Q: The target is a response regulator receiver domain-containing protein from Pseudobacteriovorax antillogorgiicola, possibly just one domain of it.

Its sequence is: MTPMTDLMINLENFPEIIGKEFASSTGPVVVVDDDPQQRQILGACYRKSNCSRDIIFFKSGEEFLDWAGHASTSKESMPSILLLDINMPELDGFEVLQLLRQEASSIHLPNVVMLTTSSFQDDIDRAKGLGANGFWPKPMAIKDYITFFNTLNLATVAIATDS

The starting design, a 74-residue minibinder, is: MDFKFKFKDKEDQEKFKKMYEYLEDKIKKKKDLSEKEKEEVQKTYSYLFELAEKDGVDDDEEFLELYLEFKFRL

The predicted pose of the binder on its target:
């Protein structure tokens, strides 16, 4: 059985895995990653992309969960997609995901993609079991980051014209 | 060391060159860097991006590839 390999996001399957729920959402792209250089790279790549959604960066799971908790109790838009790093101090990405997917959670996010240096099958399997929507190993080329964000934009445009 | 991208400010160009050479030197000699040296390397690496942002070089693809490459090599 290969259902866990289907979690692995690539440019061909991304619109199928994420696109429907992402395209109907209006909230920001949110990134949680404790690596400041990774946040710098993602920000620059996002600016070069065609995606027009707001993007918000958090340096920790705790900072993100605090923000999301306030957003869920006010009329602010919840994230359209969360890009969540695994390896973070204090509260790692799996712990954040587990908290988001608890039945008692007041934070309801339809699209969580693990964006991490790991490509180990055990991490993919764990992310799937905890309710991640996608798993994307951090690319080694700038153009792959830009293309990922352009794919988010294409999903948005497709909904606007698909009527 | 010849990059296609250019800083508008010559002083910033010289700072970039010095920091780039420092990072390349530390990668070459990467044996037994102290914890303090590792911190200095990380600060220099982050400041490289801040300098590029100041001059509008931070969205240049050659710069971004160089910056990403350091992330894997450091």
């Amino acid at each position: 059985m290969t259902p866990m390999t289907d979690l692995m996001i690539n440019l061909e399957n991304f619109p199928e895995i994420i696109g429907k729920e992402f395209a109907s959402s209006t909230g920001p792209v949110v990134v949680v990653d404790d690596d400041p250089q990774q946040r710098q790279i993602l920000g620059a790549c996002y600016r070069k992309s065609n995606c027009s959604r707001d993007i918000i960066f958090f340096k920790s799971g705790e900072e993100f969960l605090d923000w999301a908790g306030h957003a869920s109790t006010s009329k602010e838009s919840m994230p359209s997609i969360l890009l969540l790093d695994i390896n973070m101090p204090e509260l790692d990405g799996f712990e954040v995901l587990q908290l988001l997917r608890q039945e008692a959670s007041s934070i309801h996010l339809p699209n969580v993609v693990m964006l991490t240096t790991s490509s180990f099958q055990d991490d993919i399997d764990r992310a799937k079991g905890l309710g991640a929507n996608g798993f994307w190993p951090k690319p080694m080329a700038i153009k792959d980051y830009i293309t990922f964000f352009n794919t988010l934009n294409l999903a948005t445009v497709a909904i606007a014209t698909d009527s | 060391m010849d990059f296609k991208f250019k800083f508008k400010d010559k002083e910033d160009q010289e700072k970039f060159k010095k920091m780039y050479e420092y990072l390349e030197d530390k990668i070459k000699k990467k044996k037994d860097l102290s914890e303090k040296e590792k911190e200095e390397v990380q600060k220099t690496y982050s400041y490289l991006f801040e300098l590029a942002e100041k001059d509008g070089v931070d969205d240049d693809e050659e710069f971004l590839e160089l910056y990403l490459e350091f992330k894997f090599r450091l």

What is the site like?

A: A helical stretch of the target presents polar Gln37 and Gln40, nonpolar Ile41 and Ala44, and basic Arg47 and Lys48. Nearby lie Asp35 and a largely hydrophobic patch around Met140 and Ile142. The binder meets this surface with its second and third helices and the loop between them. All structures and binding outcomes here are computed predictions, not measurements.

Q: Taking the start as the current lead, what do the binder changes p.Ser46Gln, p.Phe49Trp and p.Asp58Tyr do?

A: The predicted effect is neutral, so they are not kept. In helix 2, Gln46 only grazes target Gln37, and Trp49 rests on target Gln40 as phenylalanine does. Loop residue Tyr58 trades a salt bridge with target Arg47 for packing, and binder Tyr67 loses its hydrogen bond to Gln40.

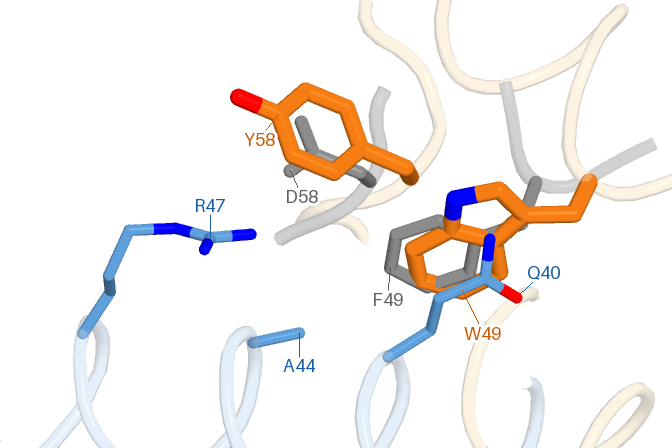
The changes p.Phe49Trp and p.Asp58Tyr, with old side chains gray, new ones orange, and target Gln40, Ala44 and Arg47 blue. In every panel, a dashed line is a polar contact in that particular model; the text follows the consensus of the predictions, so the two can differ.

Q: What about p.Phe49Tyr, p.Glu53Trp and p.Asp59Trp?

A: This mutant has a negative predicted effect. Binder Tyr49 still meets target Gln40, and Trp53 newly reaches target Arg47. In the loop, Trp59 gives up a backbone hydrogen bond to target Lys48 and spreads across a patch including Ala44, Ile142 and Ile146. The added bulk may unsettle neighbouring contacts, but no single change can be blamed.

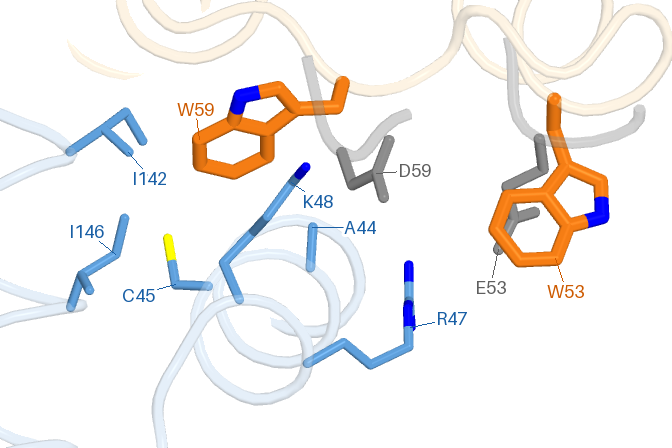
Binder p.Asp59Trp and p.Glu53Trp beside target Ala44, Arg47, Lys48 and Ile142.

Q: How does p.Gln42Asn fare?

A: It is neutral in the prediction. Gln42, in binder helix 2, only brushes target Gln37, so little seems lost when the shorter amide makes no lasting contact.

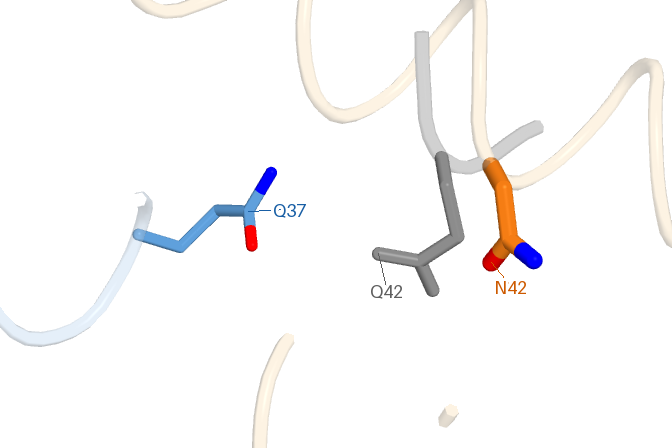
Binder p.Gln42Asn near target Gln37.

Q: And p.Leu64Ile?

A: The predicted effect is strongly negative. Leu64, in binder helix 3, sits against target Ala44 and Ile142, whereas the mutant cannot be placed reliably on the target. Isoleucine is similarly hydrophobic but branches closer to the backbone, which suggests that shape matters here.

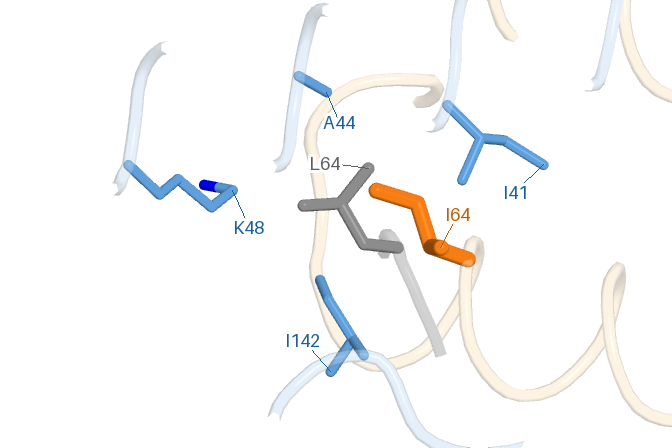
Binder p.Leu64Ile among target Ile41, Ala44, Lys48 and Ile142.

Q: What follows from p.Glu61Asp, p.Leu64Asp and p.Glu65Met?

A: A large negative effect is predicted, and the binding arrangement is uncertain. In the current lead, Glu61 lies against target Lys48, and Glu65 hydrogen-bonds to the backbone of target Ile142. Putting a charge in binder Leu64's nonpolar seat is a plausible cause, though it is not isolated.

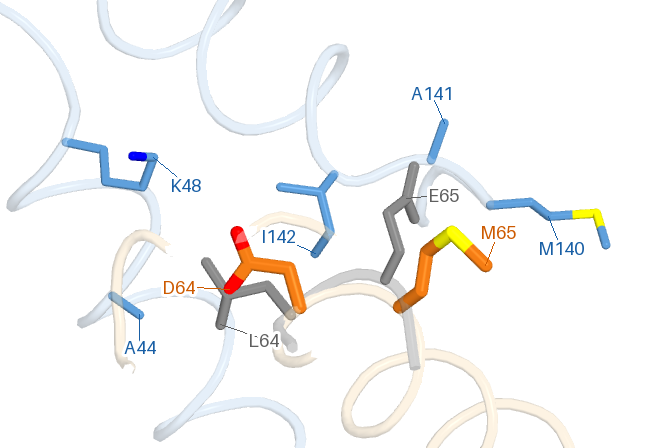
Binder p.Glu65Met and p.Leu64Asp, overlaid on the earlier pose, with target Ala44, Met140 and Ile142.

Q: What about p.Tyr45Phe, p.Glu53Asp and p.Asp59Ile?

A: Their predicted effect is strongly negative. Beforehand, binder Tyr45 leans on target Gln37, binder Asp59 has its backbone bond to target Lys48, and binder Glu53 has no stable partner. The mutant yields no trustworthy pose, so its contacts cannot explain the drop.

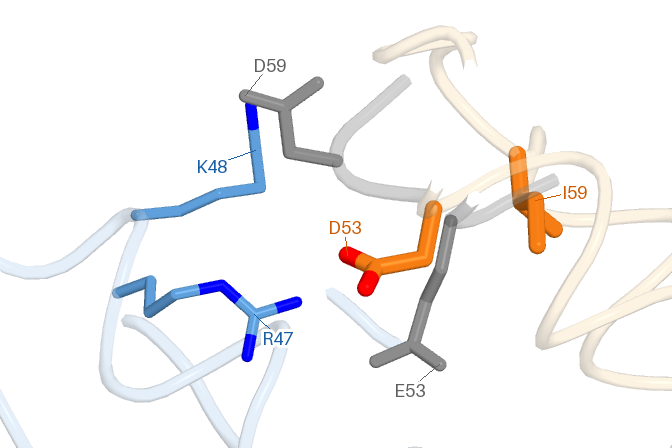
Binder p.Asp59Ile and p.Glu53Asp, overlaid on the earlier pose, with target Arg47 and Lys48.

Q: What does p.Leu68Phe do?

A: It comes out negative in the prediction. From helix 3, the ring touches the same target residues as leucine: Ile41, Met140, Ala141, Ile142 and Tyr145. Binder Glu53 gains a salt bridge with target Arg47, but binder Glu65 loses its bond to the Ile142 backbone, perhaps because the larger ring shifts the helix.

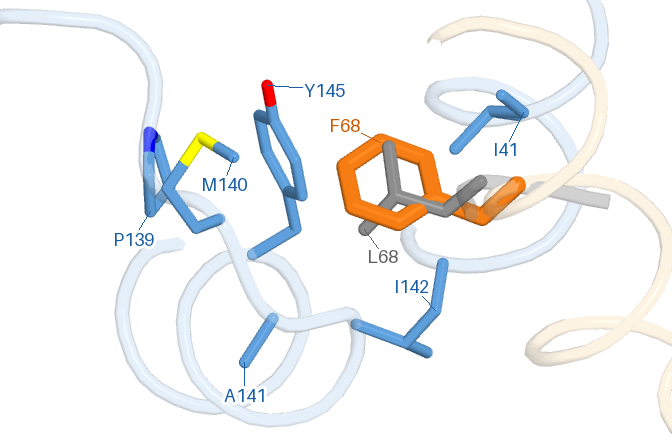
Binder p.Leu68Phe against target Ile41, Met140, Ile142 and Tyr145.

Q: And p.Asp59Val, p.Glu69Asp and p.Phe72Asn?

A: Together they have a strongly negative predicted effect. Binder Val59 loses the backbone bond to target Lys48 and only skims the surface. In helix 3, Asn72 keeps target Met140 but loses Pro139, while position 69 stays unengaged. Hydrogen bonds from binder Glu65 and Tyr67 also vanish, suggesting a wider disturbance.

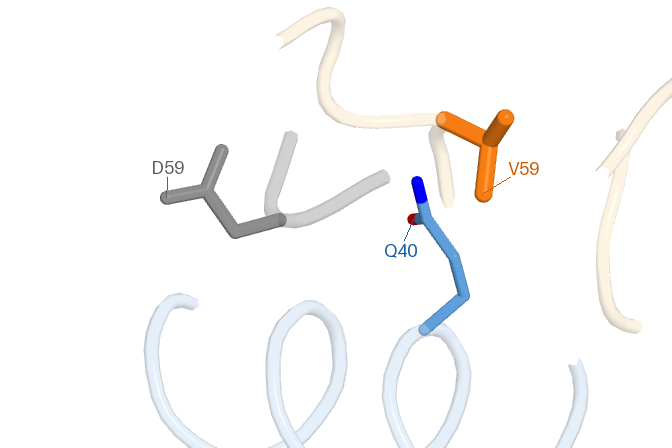
Binder p.Asp59Val near target Gln40, with the old binder overlaid on the new pose.

Q: How about p.Phe49His?

A: Essentially no effect is predicted, and the start remains the current lead. Histidine covers target Gln40 as phenylalanine does, so a more polar ring appears acceptable, even though binder Glu61 slips off target Lys48.

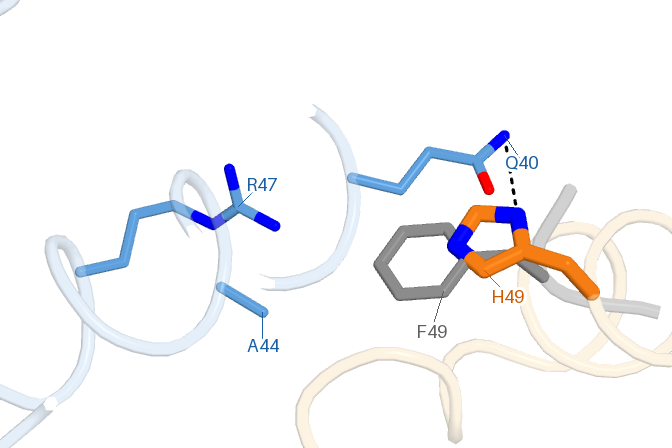
Binder p.Phe49His with target Gln40, Ala44 and Arg47.

Q: What happens with p.Tyr45His, p.Glu65Gln and p.Phe72Arg?

A: The predicted effect is positive, and this mutant becomes the current lead. His45 stays against target Gln37. Gln65 hydrogen-bonds to the target backbone at Met140 as well as Ile142, which fits an amide's ability to both donate and accept. Arg72 retains the contact with Met140 and adds hydrogen bonds to target Tyr145 and the backbone of Lys138 and Pro139. Binder Gln42 also bonds to Gln37. These polar contacts may explain the gain, but the credit belongs to the set.

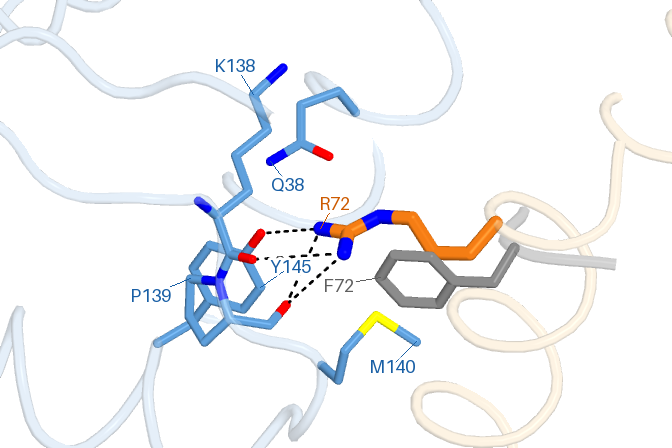
Binder p.Phe72Arg with target Lys138, Pro139, Met140 and Tyr145.

Q: On that background, what does p.Ser46Leu do?

A: Its predicted effect is positive, so it joins the current lead. Serine contacts only target Gln37, while leucine also reaches Pro36, whose nonpolar ring plausibly suits it. Binder His45 switches from packing against Gln37 to hydrogen-bonding with it, although binder Gln42 and Arg72 lose some hydrogen bonding.

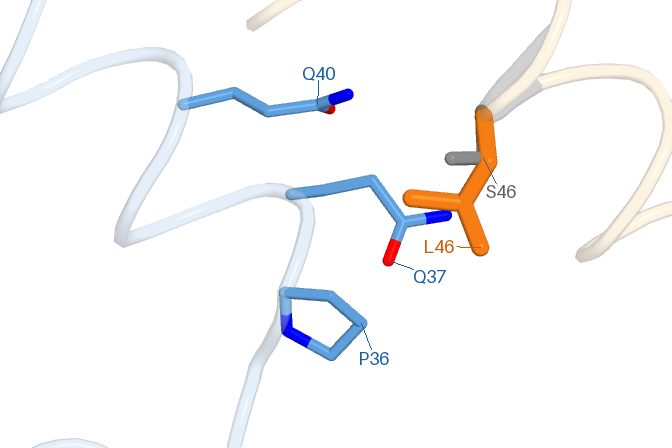
Binder p.Ser46Leu beside target Pro36, Gln37 and Gln40.

Q: And p.Gln42Arg?

A: The prediction is neutral, and glutamine stays. The backbone hydrogen bond to target Gln37 survives, as expected of a contact needing no particular side chain, though binder His45 loses its own bond there.

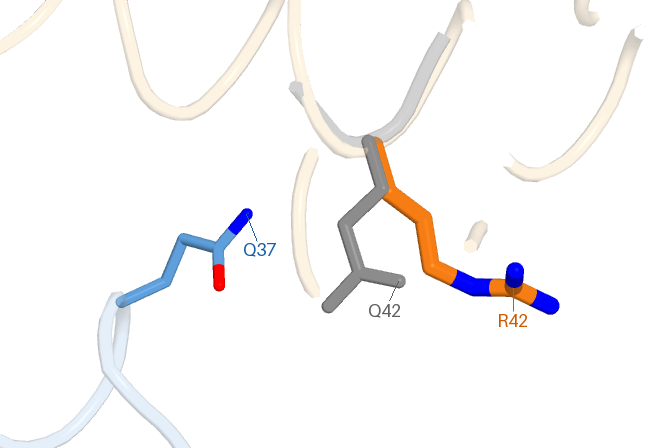
Binder p.Gln42Arg next to target Gln37.

Q: What about p.Lys54Arg?

A: It makes no appreciable predicted difference. This helix 2 position keeps its charge, and neither side chain engages the target consistently.

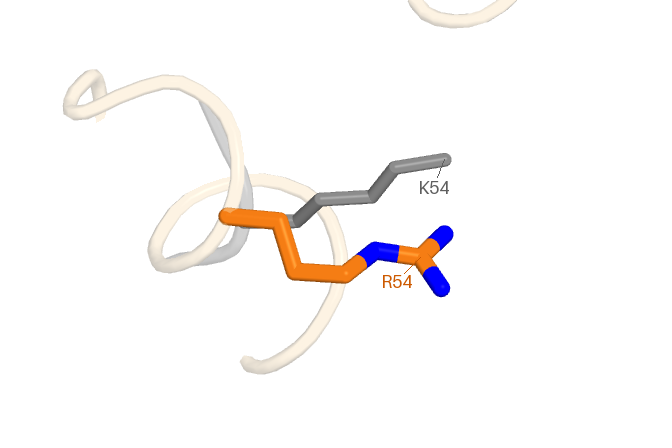
Binder p.Lys54Arg, with no target residue near enough to draw.

Q: How do p.Asp2Asn, p.Lys10Gln and p.His45Ile fare?

A: A negative effect is predicted. Binder positions 2, in a loop, and 10, in helix 1, have no regular target contact before or after. Ile45 lies against target Gln37, but its side chain cannot make histidine's hydrogen bond, so it is the likeliest cause.

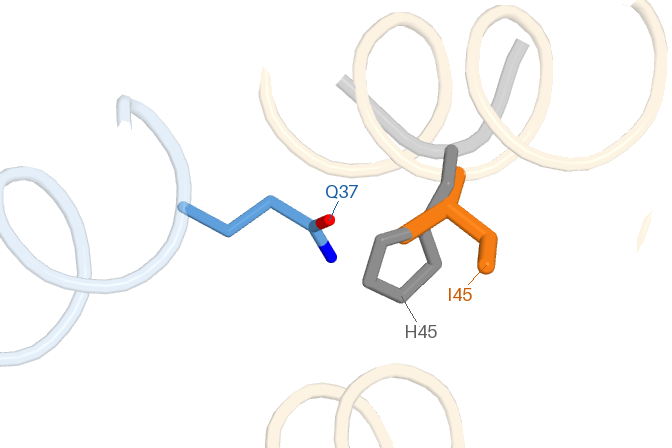
Binder p.His45Ile facing target Gln37.

Q: What of p.Gln42Arg, p.Lys54Arg and p.Glu62Asp together?

A: Their predicted effect is neutral, and none is kept. Arg42 preserves the backbone bond to target Gln37, while binder positions 54 and 62, the latter in helix 3, remain without firm target partners.

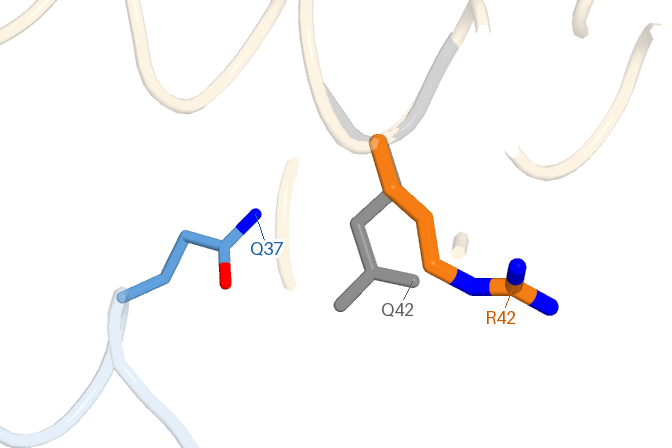
Binder p.Gln42Arg shown with target Gln37.

Q: What does p.His45Ile do alone?

A: The predicted effect is negative. The hydrogen bond to target Gln37 again gives way to packing, so this change suffices for a loss. That bond cannot be the whole explanation, since p.Gln42Arg removes it at no clear cost. Histidine's shape or polarity may also matter.

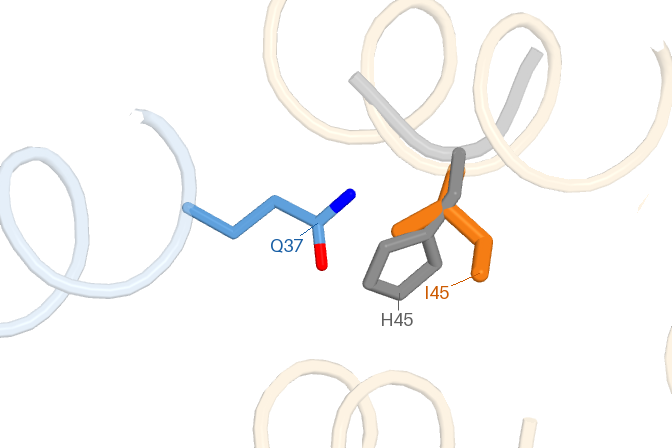
Binder p.His45Ile alongside target Gln37.

Q: And p.Phe3Leu, p.Lys18Glu and p.Gln42Arg?

A: This mutant is predicted to be level with the current lead, which stands. Binder positions 3, in a loop, and 18, in helix 1, form no persistent target contacts. Arg42 again holds the backbone bond to target Gln37 while binder His45 loses its bond.

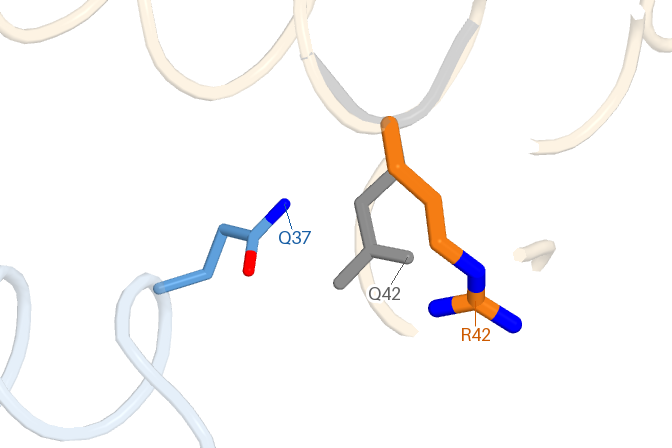
Binder p.Gln42Arg close to target Gln37.

Q: What happens with p.Phe49Ala?

A: The predicted effect is strongly negative. Alanine hardly reaches target Gln40, which the ring covers, and binder Leu68 loses touch with target Ala141. Since earlier mutants carrying histidine or tryptophan here are neutral, the position seems to need a ring's bulk more than phenylalanine itself.

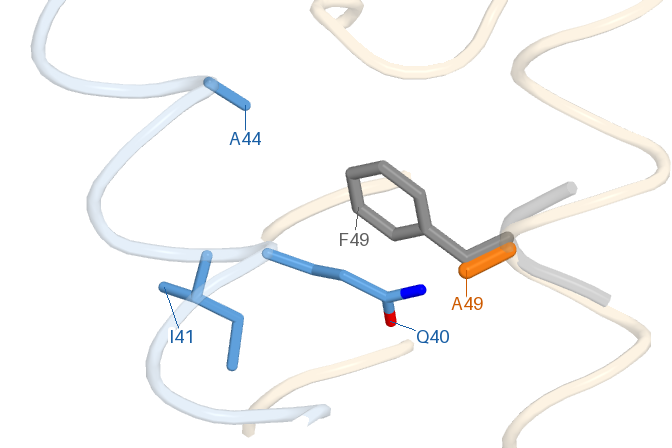
Binder p.Phe49Ala with target Gln40, Ile41 and Ala44.

Q: Which design is best overall?

A: The one carrying p.Tyr45His, p.Ser46Leu, p.Glu65Gln and p.Phe72Arg. Its predicted binding is far better than the start's, and its interface is modelled with confidence.

Its sequence is: MDFKFKFKDKEDQEKFKKMYEYLEDKIKKKKDLSEKEKEEVQKTHLYLFELAEKDGVDDDEEFLQLYLEFKRRL

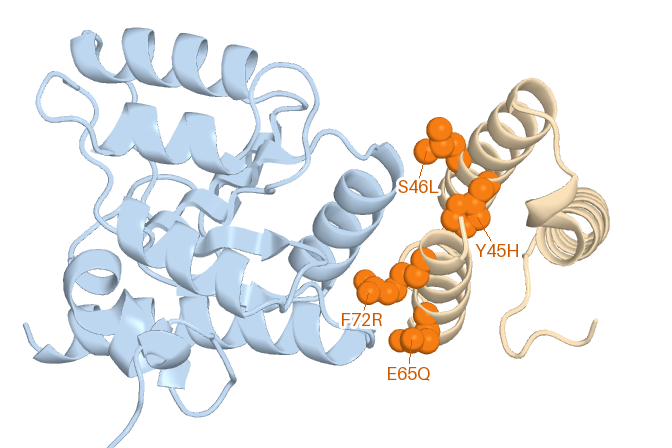
The whole final complex, with the target pale blue, the binder pale orange and side chains that differ from the start as orange spheres.

Q: So what does this target want from a binder?

A: The predictions favor leucines at binder positions 64 and 68, fitted against the target's Ile41, Ala44 and Ile142 patch. In helix 2, they favor a ring at 49 over target Gln40, leucine at 46 against target Pro36, and histidine over isoleucine at 45 beside target Gln37.

Binder Gln65 and Arg72 are favored as a set with His45. Gln65 bonds to the target backbone, whereas Arg72's hydrogen bonds come and go, leaving only packing against target Met140 in the final model. The best design also keeps binder Tyr67 on target Gln40, binder Asp59's backbone bond to target Lys48, and salt bridges from binder Asp58 and Lys71 to target Arg47 and Asp35, respectively, though none is tested alone.

The predictions disfavor isoleucine at binder position 64, phenylalanine at 68 and alanine at 49. Aspartate at 64 and hydrophobic replacements at 59 also look risky, although they appear only in combinations. Changes tried at binder positions 42 and 54 offer no predicted gain.